# Designing an antibody against a Synechococcus DUF3303 protein

The target is a DUF3303 domain-containing protein, or possibly one domain of it, from an unclassified Synechococcus.

Target sequence: MHHYQLNWNFASQEDSWAAGVAFADYIRSGSPADRFDGFEVKYRVCDPQGGWGTAIVCADHISKVWQHTAPWIKHFKVQIEINPVMSDDEFVANQEAVYAAAG

The site comprises a helix running through Val21, Asp25 and Arg28, the following loop from Gly30 to Arg35, and a second helical stretch around His75. The binder is an antibody Fv.

Starting design: VH: EVKLLESGPGLVQPSQTLSLTCTVSGFSLSEYRVSWVRQPPGKGLEWIAAIFAIELKVYNSALKSRLSINRDTSKSQVFLKMNSLQTEDTAIYFCTRYGRKTFRYYWGPGTMVTVSS VL: DIQMTQSPPSLSASLGDKVTITCQASQDVEKYFAWYQQKPGKAPRQLIRYADELLLGTPSRFSGSGSGRDFSFSISNVASEDIASYYCLQFYSGWTFGAGTKLEIK

H: and L: mark heavy- and light-chain residues, numbered sequentially along each chain; unprefixed residues belong to the target. Each round mutates the best design so far, the parent sequence. All structures and effects are computed, and none is confirmed by experiment.

## Round 1

Set against the parent sequence, the H:Phe52Trp, L:Phe91Leu, L:Tyr92Ser variant is predicted to bind far worse. In the parent, H:Phe52 rests on Tyr26, Ser29 and Pro32, L:Phe91 grazes Arg28 through Gly30, and L:Tyr92 contacts Arg35. The variant has no reliable pose, so crowding at H:52 and lost light-chain contact remain only possibilities.

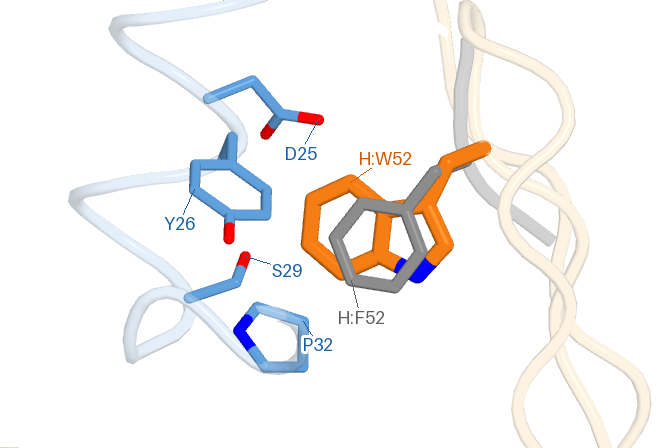
H:Phe52Trp beside Tyr26, Ser29 and Pro32, with the old side chain gray, the new one orange and target residues blue. These views use one predicted model apiece and draw its polar contacts as dashes; some don't hold up in repeat predictions, and the text doesn't count them.

## Round 2

The H:Glu31Trp, H:Arg33Asn, H:Phe52Trp variant is expected to lose much of its affinity. Its placement is uncertain. Neutral asparagine cannot keep the H:Arg33 salt bridge to Asp25, while tryptophans add bulk at H:52 and where H:Glu31 meets Val21. Any of these could contribute.

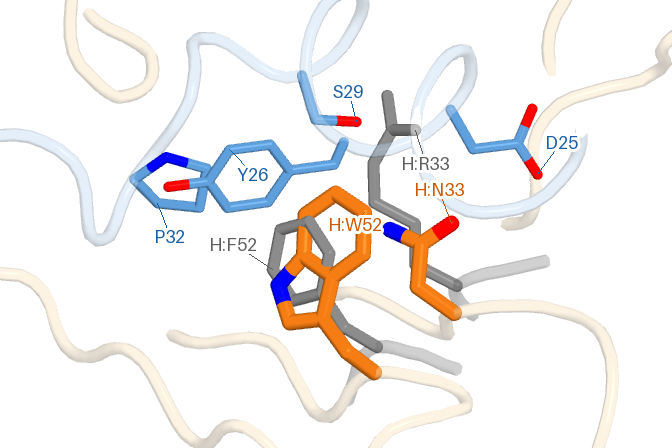
H:Phe52Trp and H:Arg33Asn near Asp25, Tyr26, Ser29 and Pro32.

## Round 3

Our model estimates that H:Glu55Leu diminishes binding. This CDR-H2 glutamate forms a salt bridge with Lys74 and a hydrogen bond with His75. Leucine can make neither, which probably explains the loss, although the variant's own pose is unresolved.

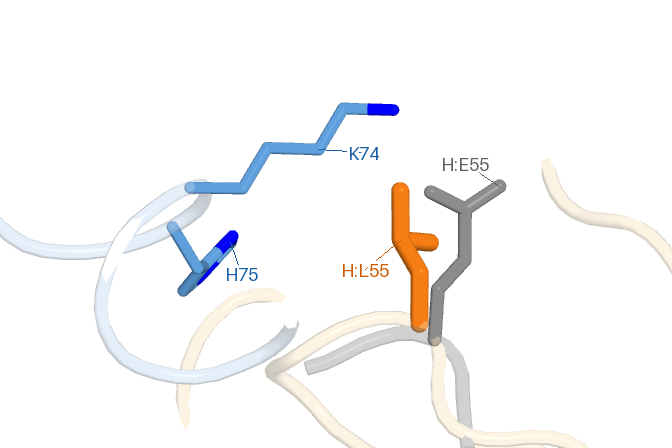
H:Glu55Leu beside Lys74 and His75.

## Round 4

Together, H:Ser30Thr, H:Phe52Tyr and H:Leu56Arg greatly weaken predicted binding. H:Ser30 only brushes Ala22 and Phe76, whereas H:Phe52 and H:Leu56 cover largely nonpolar surface, the latter at Ala33. A hydroxyl or a charge may fit poorly there, but no dependable pose confirms this.

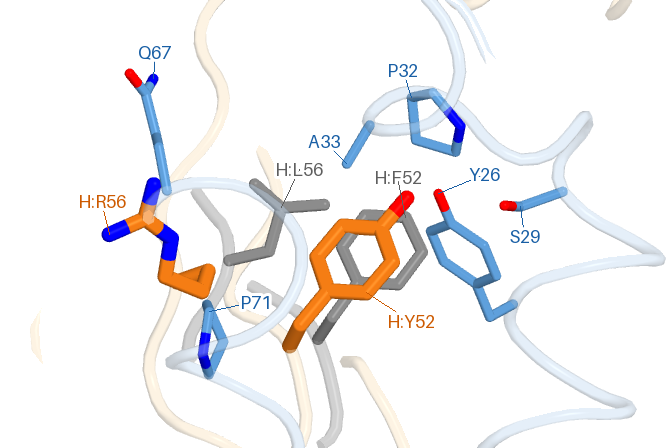
H:Phe52Tyr and H:Leu56Arg, overlaid on the parent's pose, near Tyr26, Pro32 and Ala33.

## Round 5

H:Arg33Leu, H:Ile54Val and L:Phe91Tyr versus the parent sequence is roughly a tie in predicted binding. H:Leu33 still touches Asp25 but loses the salt bridge and hydrogen bonds. H:Val54 keeps isoleucine's packing on Pro71, Trp72, His75 and Phe76, though not its backbone hydrogen bond.

Meanwhile, L:Tyr91 packs against Arg28 and bonds backbone to backbone with Gly30, and H:Ser30 and H:Ala53 gain backbone hydrogen bonds to His75. Gains may offset losses; the parent stays.

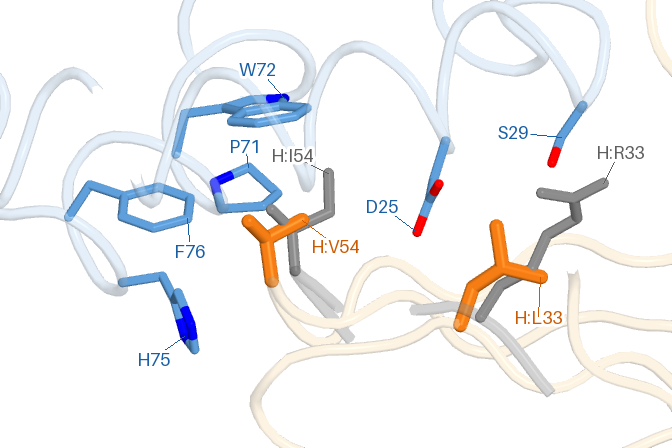
H:Ile54Val and H:Arg33Leu with Asp25, Ser29, Trp72, His75 and Phe76.

## Round 6

According to the prediction, H:Leu56Pro, H:Arg100Leu and L:Phe91Leu make the binder far worse at holding the target. The latter two positions make only glancing contacts in the parent. Proline could distort CDR-H2 and remove leucine's contact with Ala33, but the complex is too uncertain to assign a cause.

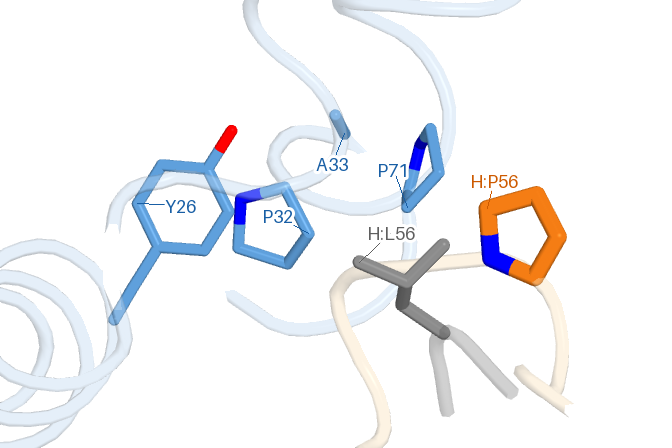
H:Leu56Pro, overlaid on the parent's pose, near Tyr26, Pro32 and Ala33.

## Round 7

Compared with the parent sequence, L:Tyr32His shows superior predicted binding. The CDR-L1 tyrosine lies against Gly30, while the smaller histidine makes no persistent target contact. The contacts therefore do not explain the gain. This variant becomes the parent sequence.

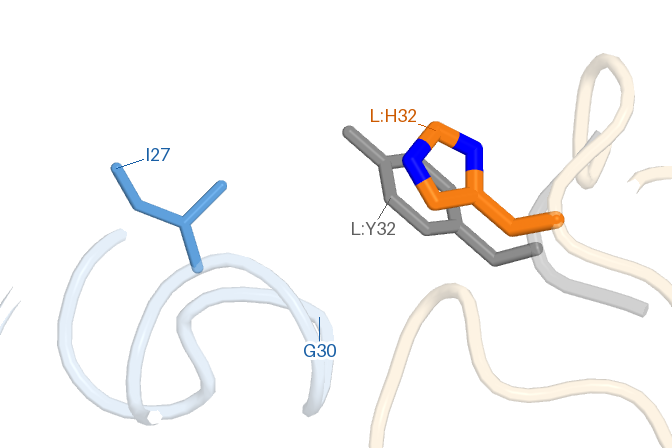
L:Tyr32His near Ile27 and Gly30.

## Round 8

The L:Tyr92Lys variant is expected to lose affinity. In CDR-L3, L:Tyr92 packs against Arg35 and hydrogen-bonds to it through its own backbone; lysine merely grazes Gly30. H:Tyr32 also loses its contacts with Val21 and Asp25. Repulsion between lysine and Arg35 may unsettle the interface.

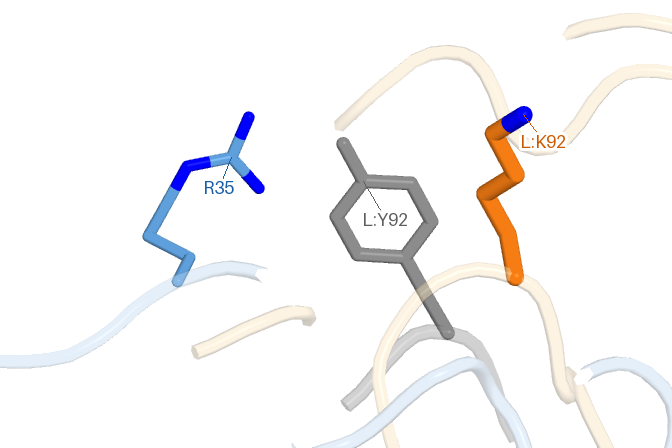
L:Tyr92Lys beside Arg35.

## Round 9

Our model estimates that L:Tyr92Ile leaves binding about unchanged. Isoleucine also gives up Arg35, only brushing Ser29 and Gly30. That contact thus appears dispensable, which suggests that lysine's charge causes the loss in round 8. The parent keeps tyrosine.

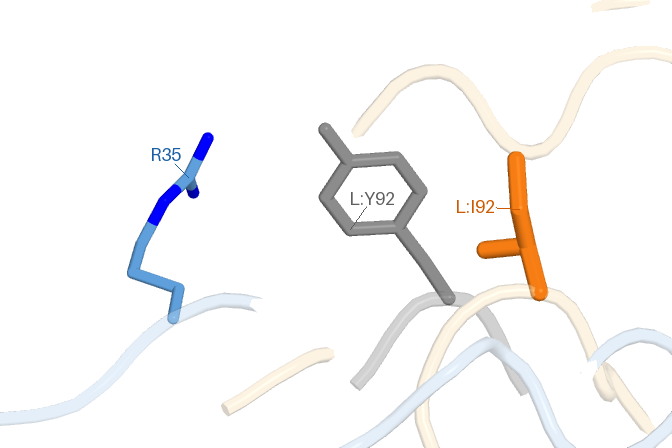
L:Tyr92Ile beside Arg35.

## Round 10

Combined, H:Ala53Ser, H:Val58Ile and H:Arg100Ala weaken predicted binding. H:Ser53 gains a backbone hydrogen bond to His75, but H:Ile54 loses its own. H:Ile58 stays on Pro32, H:Ala100 gives up arginine's faint contact with Val21 and Arg28, and H:Tyr32 leaves Val21 and Asp25. New light-chain packing on Gly30 apparently fails to compensate.

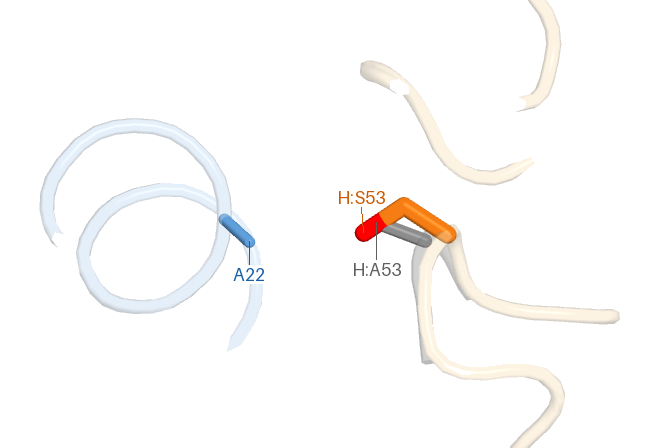
H:Ala53Ser near Ala22.

## Round 11

Between H:Arg100His and the parent sequence, predicted binding is about even. In CDR-H3, histidine packs against Arg28, which arginine scarcely reaches, and L:Trp95 settles on Ser29. Extra contacts need not bring a benefit, and the parent is retained.

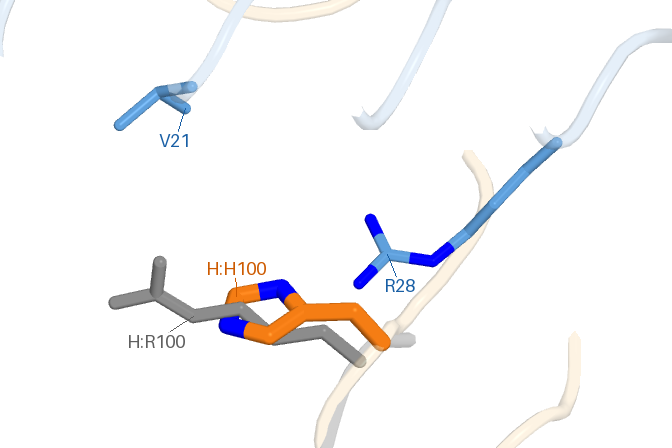
H:Arg100His with Val21 and Arg28.

## Round 12

By the prediction, H:Tyr32Gly, H:Ala53Val and H:Leu56Phe make the binder better at holding the target. H:Val53 packs against Ala22 and His75, which alanine only skims. H:Phe56 covers Pro32 and Ala33, where leucine meets Tyr26 and Ala33. Glycine surrenders the H:Tyr32 packing on Val21 and Asp25.

H:Arg100 now lies against Val21, and L:His32 and L:Phe91 against Gly30, while H:Glu55 loses its hydrogen bond to His75. The helix may seat more snugly, though no single mutation can be credited. All three enter the parent sequence.

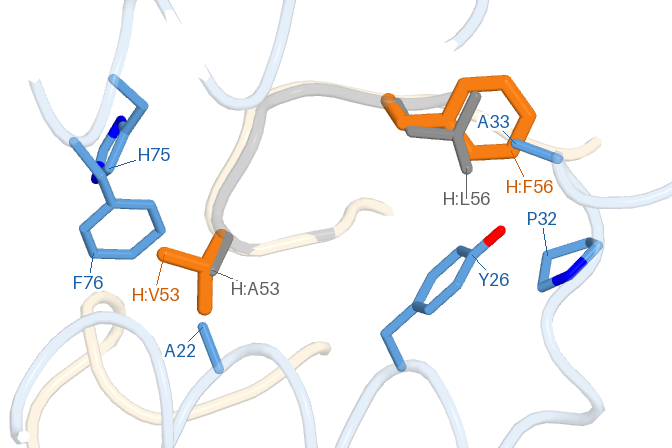
H:Leu56Phe and H:Ala53Val with Ala22, Tyr26, Pro32, Ala33 and His75.

## Round 13

Set against this parent, the H:Gly32His, H:Phe56Trp, H:Tyr105Glu variant has far inferior predicted binding. No trustworthy pose emerges. Histidine adds bulk near Asp25, tryptophan may overfill the space by Pro32 and Ala33, and glutamate replaces a ring that just reaches Arg28.

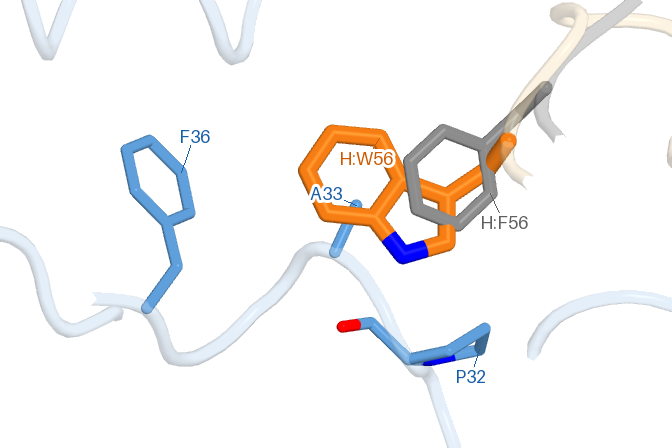
H:Phe56Trp near Pro32, Ala33 and Phe36.

## Round 14

The H:Phe52His, H:Tyr98Val, L:Tyr92Gln variant is expected to suffer a large loss of affinity. It cannot be placed with confidence. Since L:92 tolerates isoleucine, suspicion falls more on the polar histidine facing Tyr26 and Pro32, or on removing the H:Tyr98 ring from Arg28.

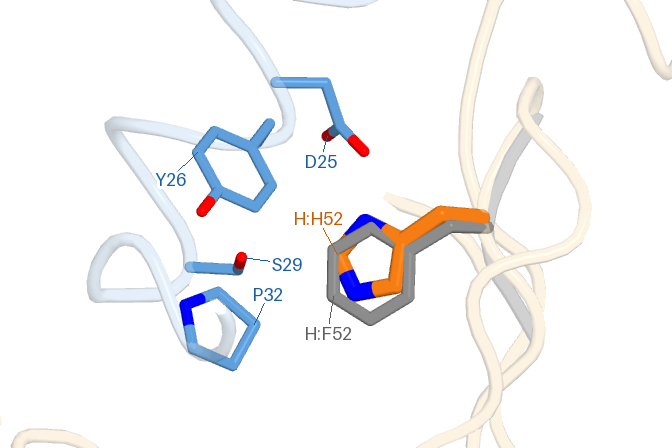
H:Phe52His beside Tyr26, Ser29 and Pro32.

## Round 15

Our model estimates that H:Glu31Pro, H:Val53Tyr and H:Arg100Val sharply diminish binding. Tyrosine may be too large for valine's place against Ala22 and His75, and the other mutations alter two residues resting on Val21. Without a credible pose, these remain hypotheses.

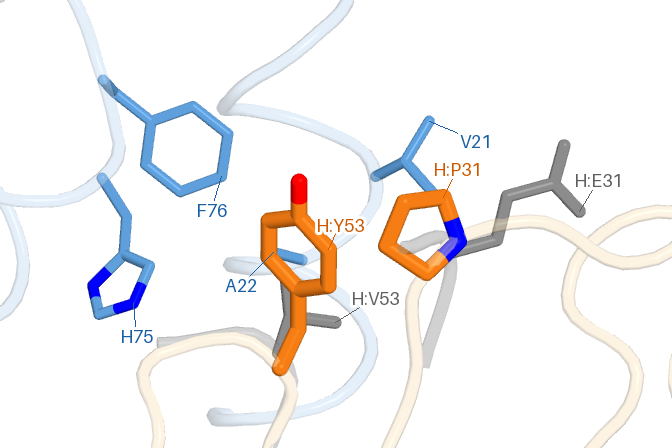
H:Val53Tyr and H:Glu31Pro near Val21, Ala22, His75 and Phe76.

## Round 16

Together, L:Tyr50Trp, L:Phe91His and L:Tyr92Trp severely weaken predicted binding. In the parent, L:Tyr50 hydrogen-bonds to the Ile27 backbone, L:Phe91 lies on Ser29 and Gly30, and L:Tyr92 meets Arg35. The new rings differ in size and polarity and may fit poorly, but their positions are unresolved.

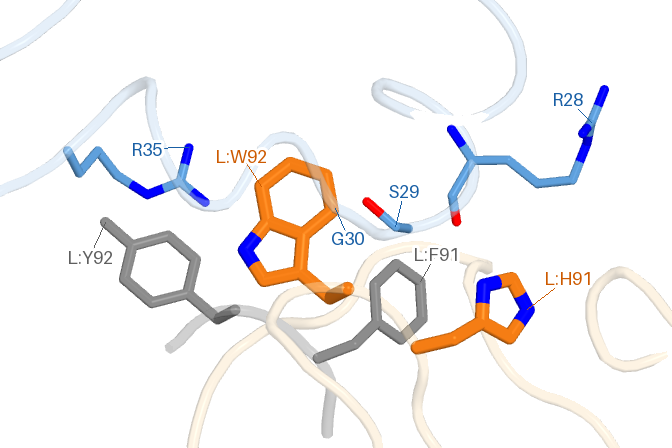
L:Phe91His and L:Tyr92Trp near Arg28, Ser29, Gly30 and Arg35.

## Round 17

For H:Phe56Leu, H:Gly99Asp and H:Lys101Glu versus the parent sequence, the predicted advantage goes to the variant. The restored leucine trades Pro32 for Tyr26 and keeps Ala33. Neither CDR-H3 position steadily contacts the target, before or after. The added negative charge might influence loop shape or attract Arg28 from a distance, but the contacts do not establish a cause. All three mutations are kept.

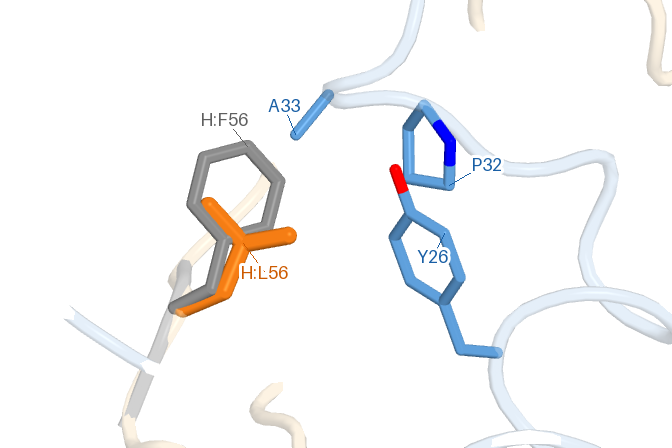
H:Phe56Leu with Tyr26, Pro32 and Ala33.

## The resulting design

The round 17 variant is the best overall, with far better predicted binding than the start and a moderately confident modelled interface. It carries H:Tyr32Gly, H:Ala53Val, H:Gly99Asp, H:Lys101Glu and L:Tyr32His.

Final sequence: VH: EVKLLESGPGLVQPSQTLSLTCTVSGFSLSEGRVSWVRQPPGKGLEWIAAIFVIELKVYNSALKSRLSINRDTSKSQVFLKMNSLQTEDTAIYFCTRYDRETFRYYWGPGTMVTVSS VL: DIQMTQSPPSLSASLGDKVTITCQASQDVEKHFAWYQQKPGKAPRQLIRYADELLLGTPSRFSGSGSGRDFSFSISNVASEDIASYYCLQFYSGWTFGAGTKLEIK

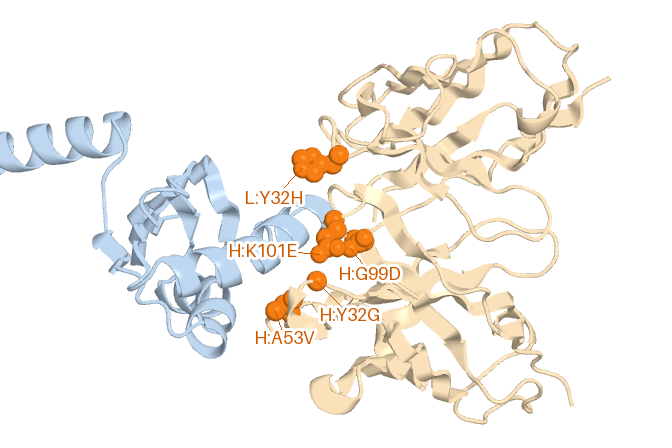
The final complex, with the target pale blue, the binder pale orange and side chains differing from the start as orange spheres.

## What the target wants

The predictions favor a hydrophobic CDR-H2: phenylalanine at H:52 over Tyr26, Ser29 and Pro32, valine at H:53 against Ala22 and His75, a branched side chain at H:54 beside Trp72 and Phe76, leucine or phenylalanine at H:56 on Ala33, and valine at H:58 on Pro32. H:55 is the exception, preferring glutamate to leucine, although its polar contacts are not evident in the final interface.

Around this core, H:Arg33 pairs with Asp25, a salt bridge whose loss can apparently be offset. H:Tyr98 rests on Arg28, and L:Phe91 and L:Trp95 meet Ser29. Histidine is favored over tyrosine at L:32, while H:Gly32 and an acidic CDR-H3 have support only in combination with other mutations.

The predictions argue against leucine at H:55 and lysine at L:92, near Arg35. They also discourage replacing H:Phe52, enlarging H:53 to tyrosine, or putting arginine, proline or tryptophan at H:56, though each of these warnings rests on variants with several mutations.